Q: A lone histidine marks this site, on a strand that continues through two leucines and a valine. The target is the bacterial universal stress protein UspA: MNIVVAYRSSKLAMKMLDTAIEHAKNYNGTIFVVTSLEGGSKQDVDEVNEARDSLEHAKKRIEKEGIACETHLLVHGLSAGEDIVEFAKEKKADEIIVGVQKKSKVGKFLMGSTAQHIILSAHCPVIAVKY

The starting binder is a nanobody: QVQLVESGGGLVQAGGSLRLSCAASGSTSGIIVMGWYRQAPGKQRDFLAVILISGVALYADSVKGRFTISRDNAKNTAYLQMNSLKVEDTAVYYCAAGRDVQLAGAYWGQGTQVTVSS

Predicted structure:
């Protein structure tokens, strides 16, 4: 089983990783932790290093649980959602895990453009994790 | 398919310099990241540097300040300028190319030998 996590460093990140770990244990799966940096040509070294370090911490957390893990920092010229959907298709992902966060005091959920694109365009089931 | 061809390896005295080249050919439209790794006999393959199509470069701490990666996007070619070479830099140097910074699932060259003599 191939699980793709659309990863960003945040408080929600831990819930997404924990969900992926639980599913991987149940199905003897591999986790692909993926971050996409939009705007390829406008990147700077600090942004790339921060993303790389965050992915390495995620990998260590997953491998501590005895689960096979790959990390991928995508730097395509596409949007983050398009990059992740394309990556998931190429890896023949069985599911994609995305984060959504509660935006307002009235309990509304706001879905960023990345999560929305993944949900609408993915070839496989998408699991939305909220906090 | 992508083919990577390294050149510029050879024998050099300690303190000297070499410039490695890696030319990519074939279906190169998916190559966003190019990088250099090396492997000494009996050791694991070590990361040296990567360069993104944007020109952003990342280096291993062991080679910062001595090695400089660059690329010519029009030629699909990456370069590694190696200065102040040490005997411990002796290894087979490999070019890799792909679409992510980790170069997971990357295309690899066959390698070029660099030998640094004292």
């Amino acid at each position: 089983m191939n699980i793709v996590v659309a990863y960003r460093s945040s408080k929600l990140a831990m819930k997404m990783l924990d969900t992926a770990i639980e599913h991987a244990k149940n199905y003897n799966g591999t986790i692909f932790v993926v971050t996409s940096l939009e705007g390829g040509s406008k990147q700077d070294v600090d942004e790339v290093n921060e993303a790389r370090d965050s992915l390495e911490h995620a990998k260590k957390r997953i491998e501590k649980e005895g689960i096979a893990c790959e990390t991928h920092l995508l730097v395509h010229g596409l949007s983050a959602g398009e990059d992740i959907v394309e990556f998931a298709k190429e890896k023949k992902a069985d599911e994609i895990i995305v984060g959504v966060q509660k935006k307002s005091k009235v309990g509304k959920f706001l879905m960023g453009s990345t999560a929305q694109h993944i949900i609408l365009s993915a070839h496989c089931p998408v699991i939305a994790v909220k906090y | 398919q992508v083919q990577l061809v390294e050149s510029g390896g050879g024998l050099v005295q300690a303190g000297g310099s070499l410039r490695l080249s890696c030319a990519a050919s074939g279906s190169t439209s998916g190559i966003i990241v190019m990088g250099w790794y090396r492997q000494a006999p009996g050791k694991q393959r070590d990361f040296l540097a990567v360069i993104l199509i944007s020109g952003v470069a990342l280096y291993a701490d062991s080679v910062k300040g001595r090695f400089t990666i660059s690329r010519d996007n029009a030629k699909n070619t990456a370069y590694l300028q190696m200065n102040s070479l040490k005997v411990e830099d002796t290894a087979v140097y490999y070019c890799a190319a792909g679409r992510d910074v980790q170069l997971a699932g990357a295309y690899w060259g066959q390698g070029t030998q660099v030998t640094v003599s004292s």

How should I read the results?

A: Every structure and outcome is computed, so statements about binding describe predicted interface quality, with no experiment behind them. Each trial is compared with the parent, the best design so far. Numbering runs sequentially along each chain, not by an antibody scheme.

Q: Does G30R/Q102G leave binding intact?

A: Yes, and it improves predicted binding, so this becomes the parent. The starting nanobody cannot be placed reliably on the target. Now R30 in CDR1 forms a salt bridge with E86 on a target helix, while G102 in CDR3 makes no lasting contact. Either mutation could be responsible.

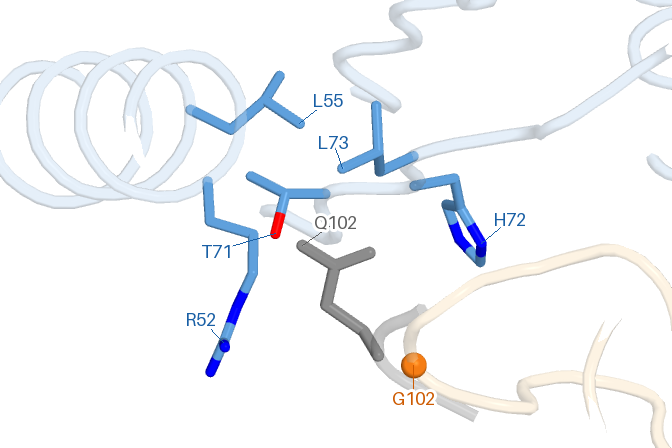
Q102G is shown with the old side chain in gray, the new residue in orange, and target R52, H72 and L73 among the residues in blue. The close-ups each come from a single predicted structure, whose polar contacts are dashed; the text counts only contacts that most of the models share.

Q: What happens to binding if we go with L103F?

A: It is predicted to weaken, and the parent stays. L103 in CDR3 has no stable contact with the target, yet with phenylalanine the placement becomes uncertain. The contacts don't explain why.

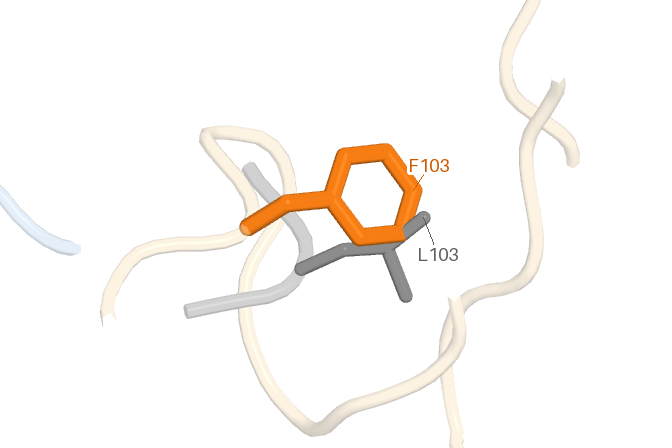
L103F is shown, with no target residue near enough to draw.

Q: Which way does L52F/R99V/D100T shift affinity?

A: Sharply downward in the prediction, with no dependable binding mode left. In the parent, L52 in CDR2 rests against target V75. In CDR3, R99 makes a backbone hydrogen bond with that valine and salt bridges with target E86 and E90, while D100 hydrogen-bonds to target H72 and the backbone of L73. Valine cannot replace those salt bridges, but any of the three mutations could contribute.

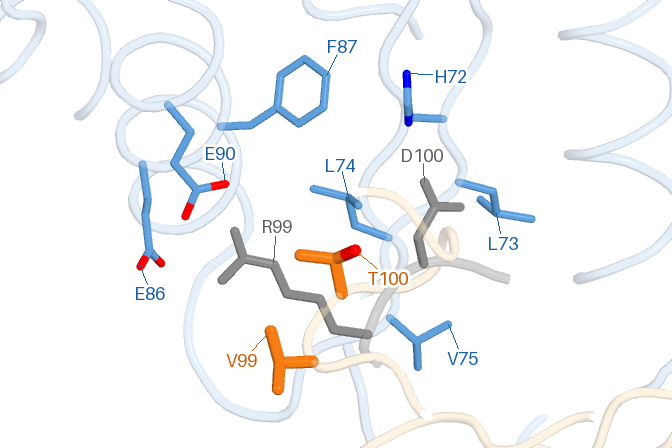
R99V/D100T is overlaid on the parent's pose, beside target H72, V75, E86 and E90.

Q: Briefly: R30P/S54D/V101L and binding?

A: Predicted binding is badly impaired, and the nanobody has no clear placement. Proline removes R30's charge pairing with target E86. S54 in CDR2 only grazes target loop residues G40 and Q43, while V101 in CDR3 lies against target L73 and bonds to it backbone to backbone. This trial cannot separate the effects.

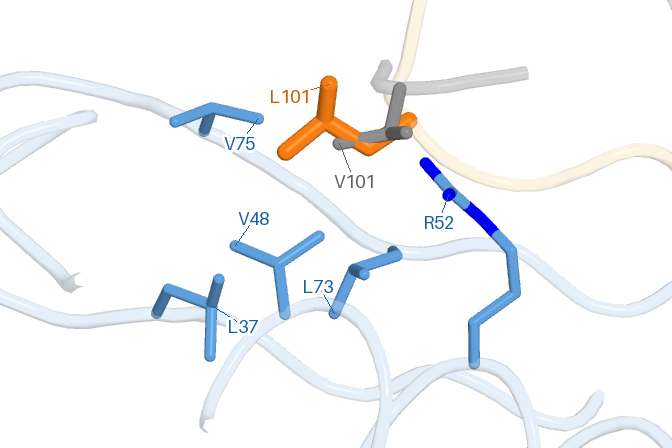
V101L is shown with target L37, V48, R52, L73 and V75.

Q: Does V101L alone sacrifice binding strength?

A: Yes, much of the predicted strength is lost, along with any reliable pose, so it could account for the previous result. Valine's compact, branched side chain favors an extended backbone, which may help this parent pair with the target strand at L73.

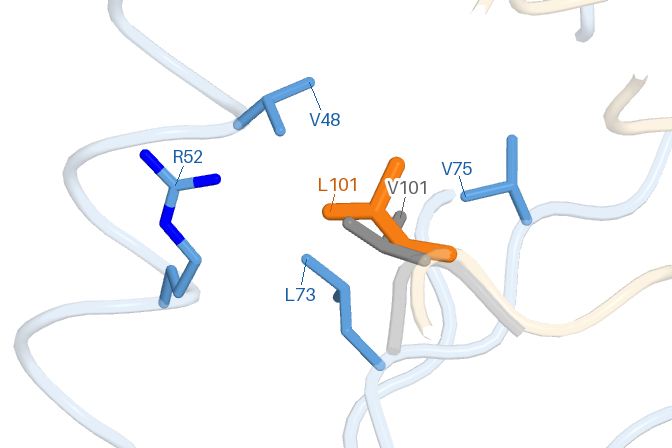
V101L is shown near target V48, R52, L73 and V75.

Q: Does I32K leave binding intact?

A: Yes, and modelled binding improves greatly, making this the new parent. This CDR1 residue lies against target V75 both before and after, as lysine's long hydrocarbon stem allows. Elsewhere, binder V33 gains contact with target V75, and binder S54 gains a hydrogen bond to target Q43. Lysine forms no salt bridge, so the benefit may come from better seating of the loops.

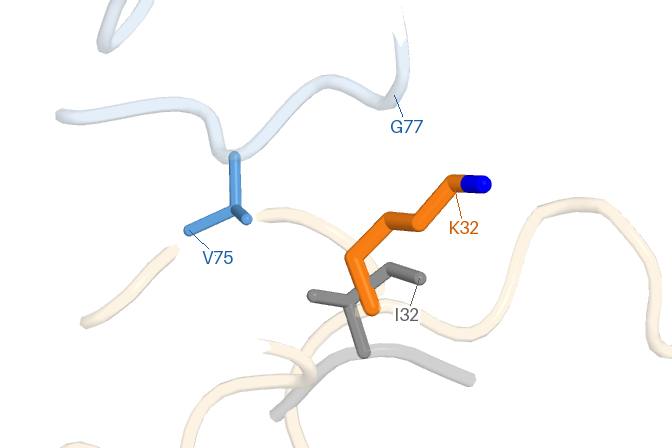
I32K is shown beside target V75 and G77.

Q: What happens to binding with R30G/K32R/V101H?

A: It gets far weaker in the prediction, and no convincing complex emerges. The mutations affect the salt bridge to target E86, the packing on target V75 and the pairing with target L73 all at once. Histidine may fit poorly in valine's place, but that isn't isolated here.

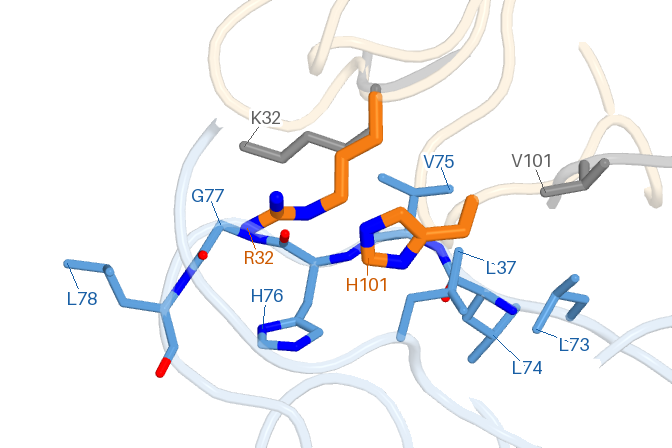
K32R/V101H is overlaid on the parent's pose, near target L73, V75 and G77.

Q: Predict the direction in which D100E/V101L shifts affinity.

A: Downward; computed affinity drops, although a pose survives. Binder E100 keeps aspartate's contacts with target H72 and L74. Binder L101 keeps the backbone bond to target L73 and also reaches target V48 and R52, while binder L58 loses its contact with R52. The larger leucine may displace a useful neighbor. Unlike the earlier V101L designs, this one carries K32 and E100, either of which might preserve the pose.

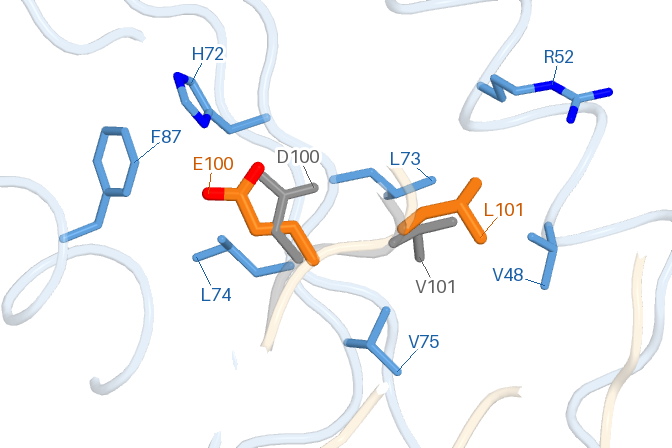
D100E/V101L is shown with target V48, R52, H72, L73 and L74.

Q: Briefly: L52Q and binding?

A: It severely impairs predicted binding, leaving the placement unresolved. Binder L52 covers target V75 in the parent. Glutamine is similar in size but polar, which suggests that this spot needs a hydrophobic partner.

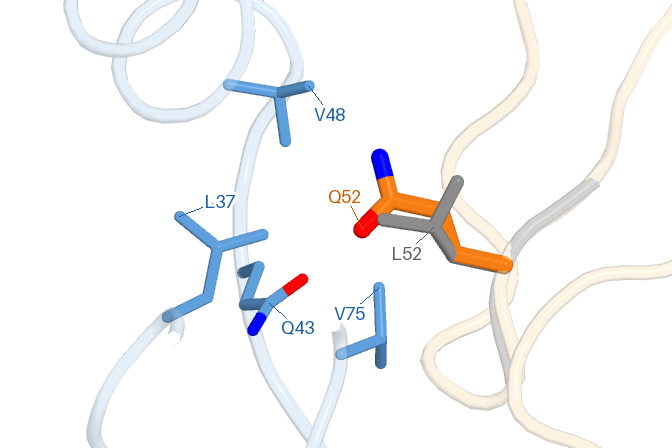
L52Q is overlaid on the parent's pose, near target L37, Q43, V48 and V75.

Q: Does R99I/V101Y sacrifice binding strength?

A: Yes, predicted strength falls steeply, and no trustworthy pose remains. Both parent residues bond to the target strand's backbone, at V75 and L73 respectively. Isoleucine cannot make arginine's salt bridges to target E86 and E90, and tyrosine may be too bulky for valine's space. Their shares of the loss are unknown.

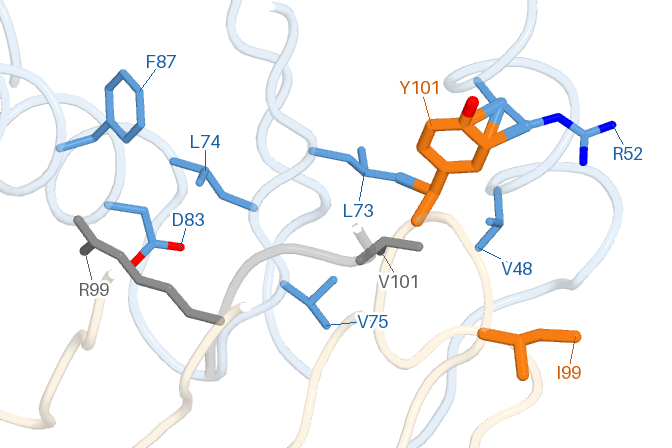
R99I/V101Y is shown with target V48, R52, L73, V75 and D83.

Q: Does R30D leave binding intact?

A: Yes, predicted binding is essentially untouched, and the parent keeps R30. The salt bridge to target E86 gives way to two negative charges close together, at no clear cost. That bridge therefore seems dispensable in this parent, a reason not to assume it explains the gain from G30R/Q102G.

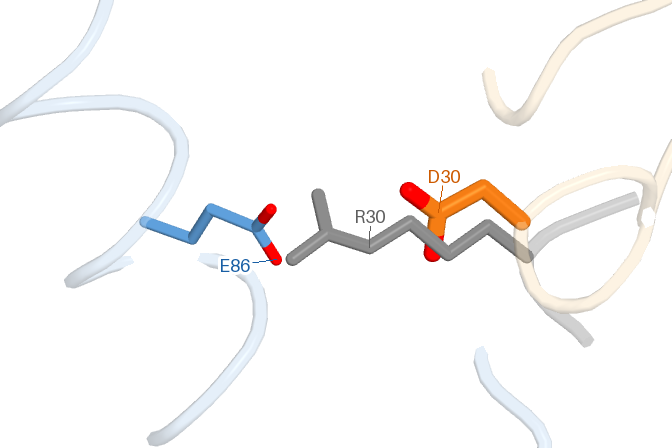
R30D is shown beside target E86.

Q: What happens to binding if we go with R99K?

A: Nothing really; it is roughly unchanged in the prediction, and R99 stays. Lysine retains the backbone bond to target V75 and the salt bridges to target E86 and E90. A long, positive side chain appears to be enough for this acidic helix face.

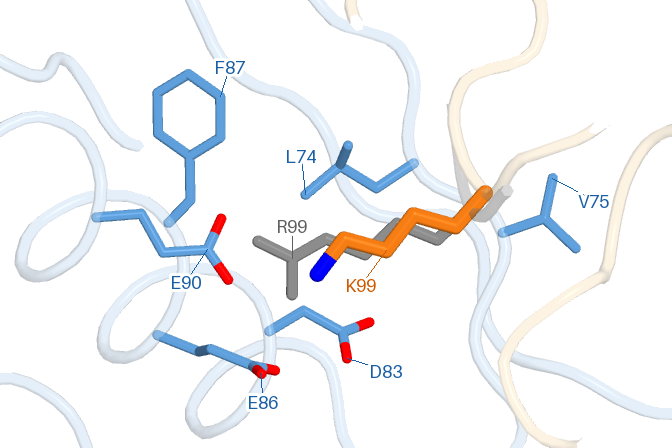
R99K is shown with target V75, D83, E86 and E90.

Q: In which direction does D100Y shift affinity?

A: Far downward, by the prediction, with no settled binding mode. Binder D100 hydrogen-bonds to target H72 and nestles against both it and L74. Glutamate keeps those contacts in an earlier trial, so tyrosine's bulk or its lack of charge may be the trouble.

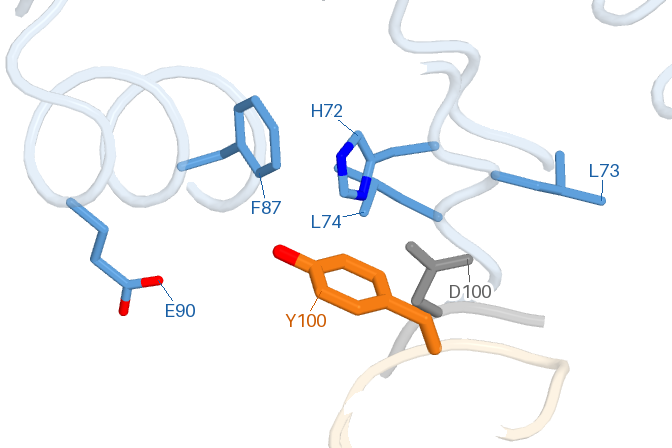
D100Y is shown near target H72, L74, F87 and E90.

Q: Briefly: I53S/L58Y and binding?

A: This CDR2 pair impairs modelled binding. I53 only brushes target V75, and serine holds no contact. Y58 trades leucine's packing on target R52 for contacts with target V45, V48 and N49, including a hydrogen bond to the V45 backbone. Meanwhile, binder S54 loses its hydrogen bond to target Q43. The new contacts may come at the price of shifting the loop, though neither mutation is tested alone.

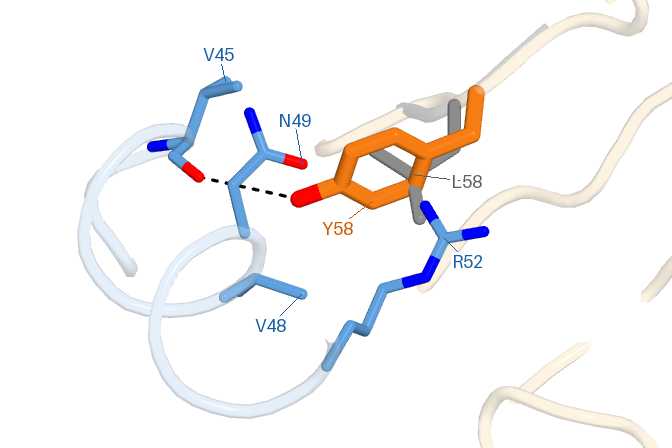
L58Y is shown with target V45, V48, N49 and R52.

Q: Does S29F/L103F/A104D sacrifice binding strength?

A: No, predicted strength improves, and this becomes the parent. In CDR3, A104 scarcely reaches target H72, whereas D104 sits against it and forms a salt bridge with target K91, despite the nearby negative charge of target E70. Binder L52 also gains contact with target V48, and binder I53 with target G39. Positions 29 in CDR1 and 103 in CDR3 make no persistent contact before or after. D104 is thus a plausible but unproven cause, and L103F is carried along despite faring worse alone in an earlier parent.

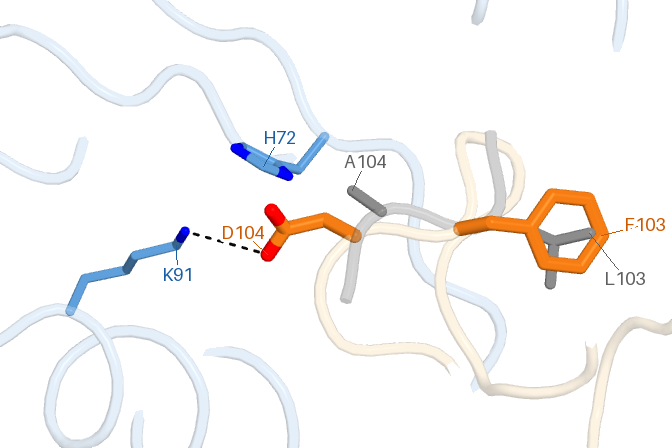
L103F/A104D is shown with target H72 and K91.

Q: Does S54R/V56P/D100S leave binding intact?

A: No, expected binding is greatly impaired, and the pose becomes unreliable. In the parent's CDR2, S54 hydrogen-bonds to target Q43, and V56 fits against target Q43, D44, V45 and V48. Arginine could crowd that region and proline could distort the loop, while serine may not reproduce D100's bond to target H72. No single cause can be assigned.

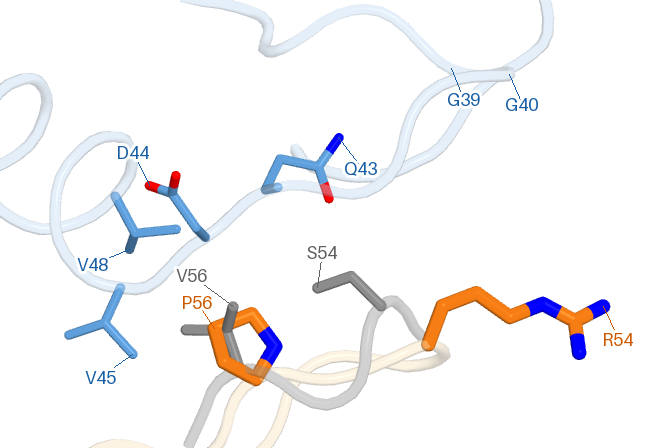
S54R/V56P is shown near target Q43, D44, V45 and V48.

Q: What happens to binding with L52Y/L58Q?

A: It is predicted to get much weaker, with no well-defined complex. Binder L52 touches target V48 and V75, while binder L58 touches target V48 and R52. A bulky ring and a polar amide probably suit that patch poorly, consistent with the losses in the other trials that replace L52.

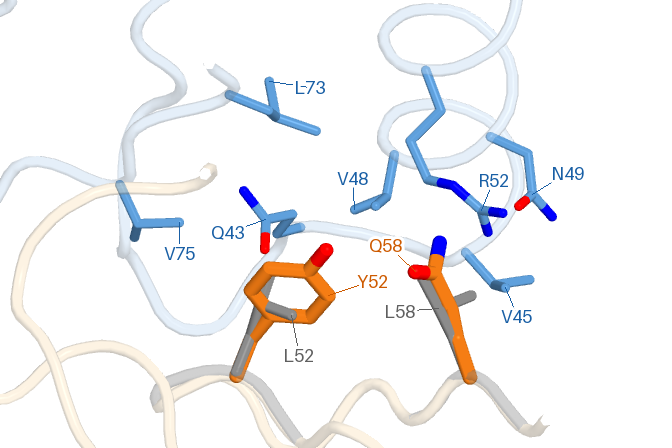
L52Y/L58Q is overlaid on the parent's pose, beside target V48, R52 and V75.

Q: Which design is best overall?

A: The one carrying S29F/G30R/I32K/Q102G/L103F/A104D. It is predicted to bind far better than the start, with moderate confidence in its interface.

Its sequence is: QVQLVESGGGLVQAGGSLRLSCAASGSTFRIKVMGWYRQAPGKQRDFLAVILISGVALYADSVKGRFTISRDNAKNTAYLQMNSLKVEDTAVYYCAAGRDVGFDGAYWGQGTQVTVSS

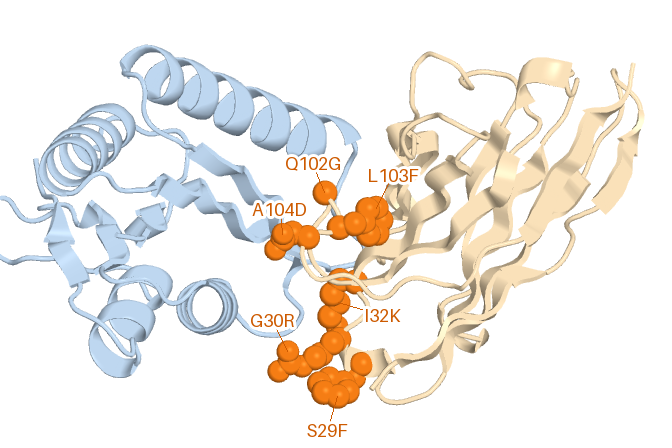
The whole final complex is shown with the target in pale blue, the binder in pale orange, and side chains that differ from the start as orange spheres.

Q: What does this target want from a binder?

A: The predictions favor a CDR3 that pairs with the target strand, with backbone bonds from binder positions 99 and 101 to target V75 and L73. They favor arginine or lysine at 99, facing target E86 and E90, with R99 also reaching target D83 in the best design. Aspartate suits 100, beside target H72, and compact valine suits 101. Aspartate at 104 may help by reaching target K91.

In the other loops, lysine at binder position 32, against target V75, gives the clearest single gain. The favored CDR2 keeps leucines at 52 and 58 over target V48, R52 and V75, with serine at 54 and valine at 56 beside target Q43, although of these only 52 is tested alone. The charge at binder position 30 seems to matter little.

The predictions argue against a polar residue at 52, a bulky aromatic at 100 and larger side chains at 101. From combined mutations only, they also caution against aromatics at 52 and losing the positive charge at 99. Extra contacts are no sure gain when a neighboring residue loses its own.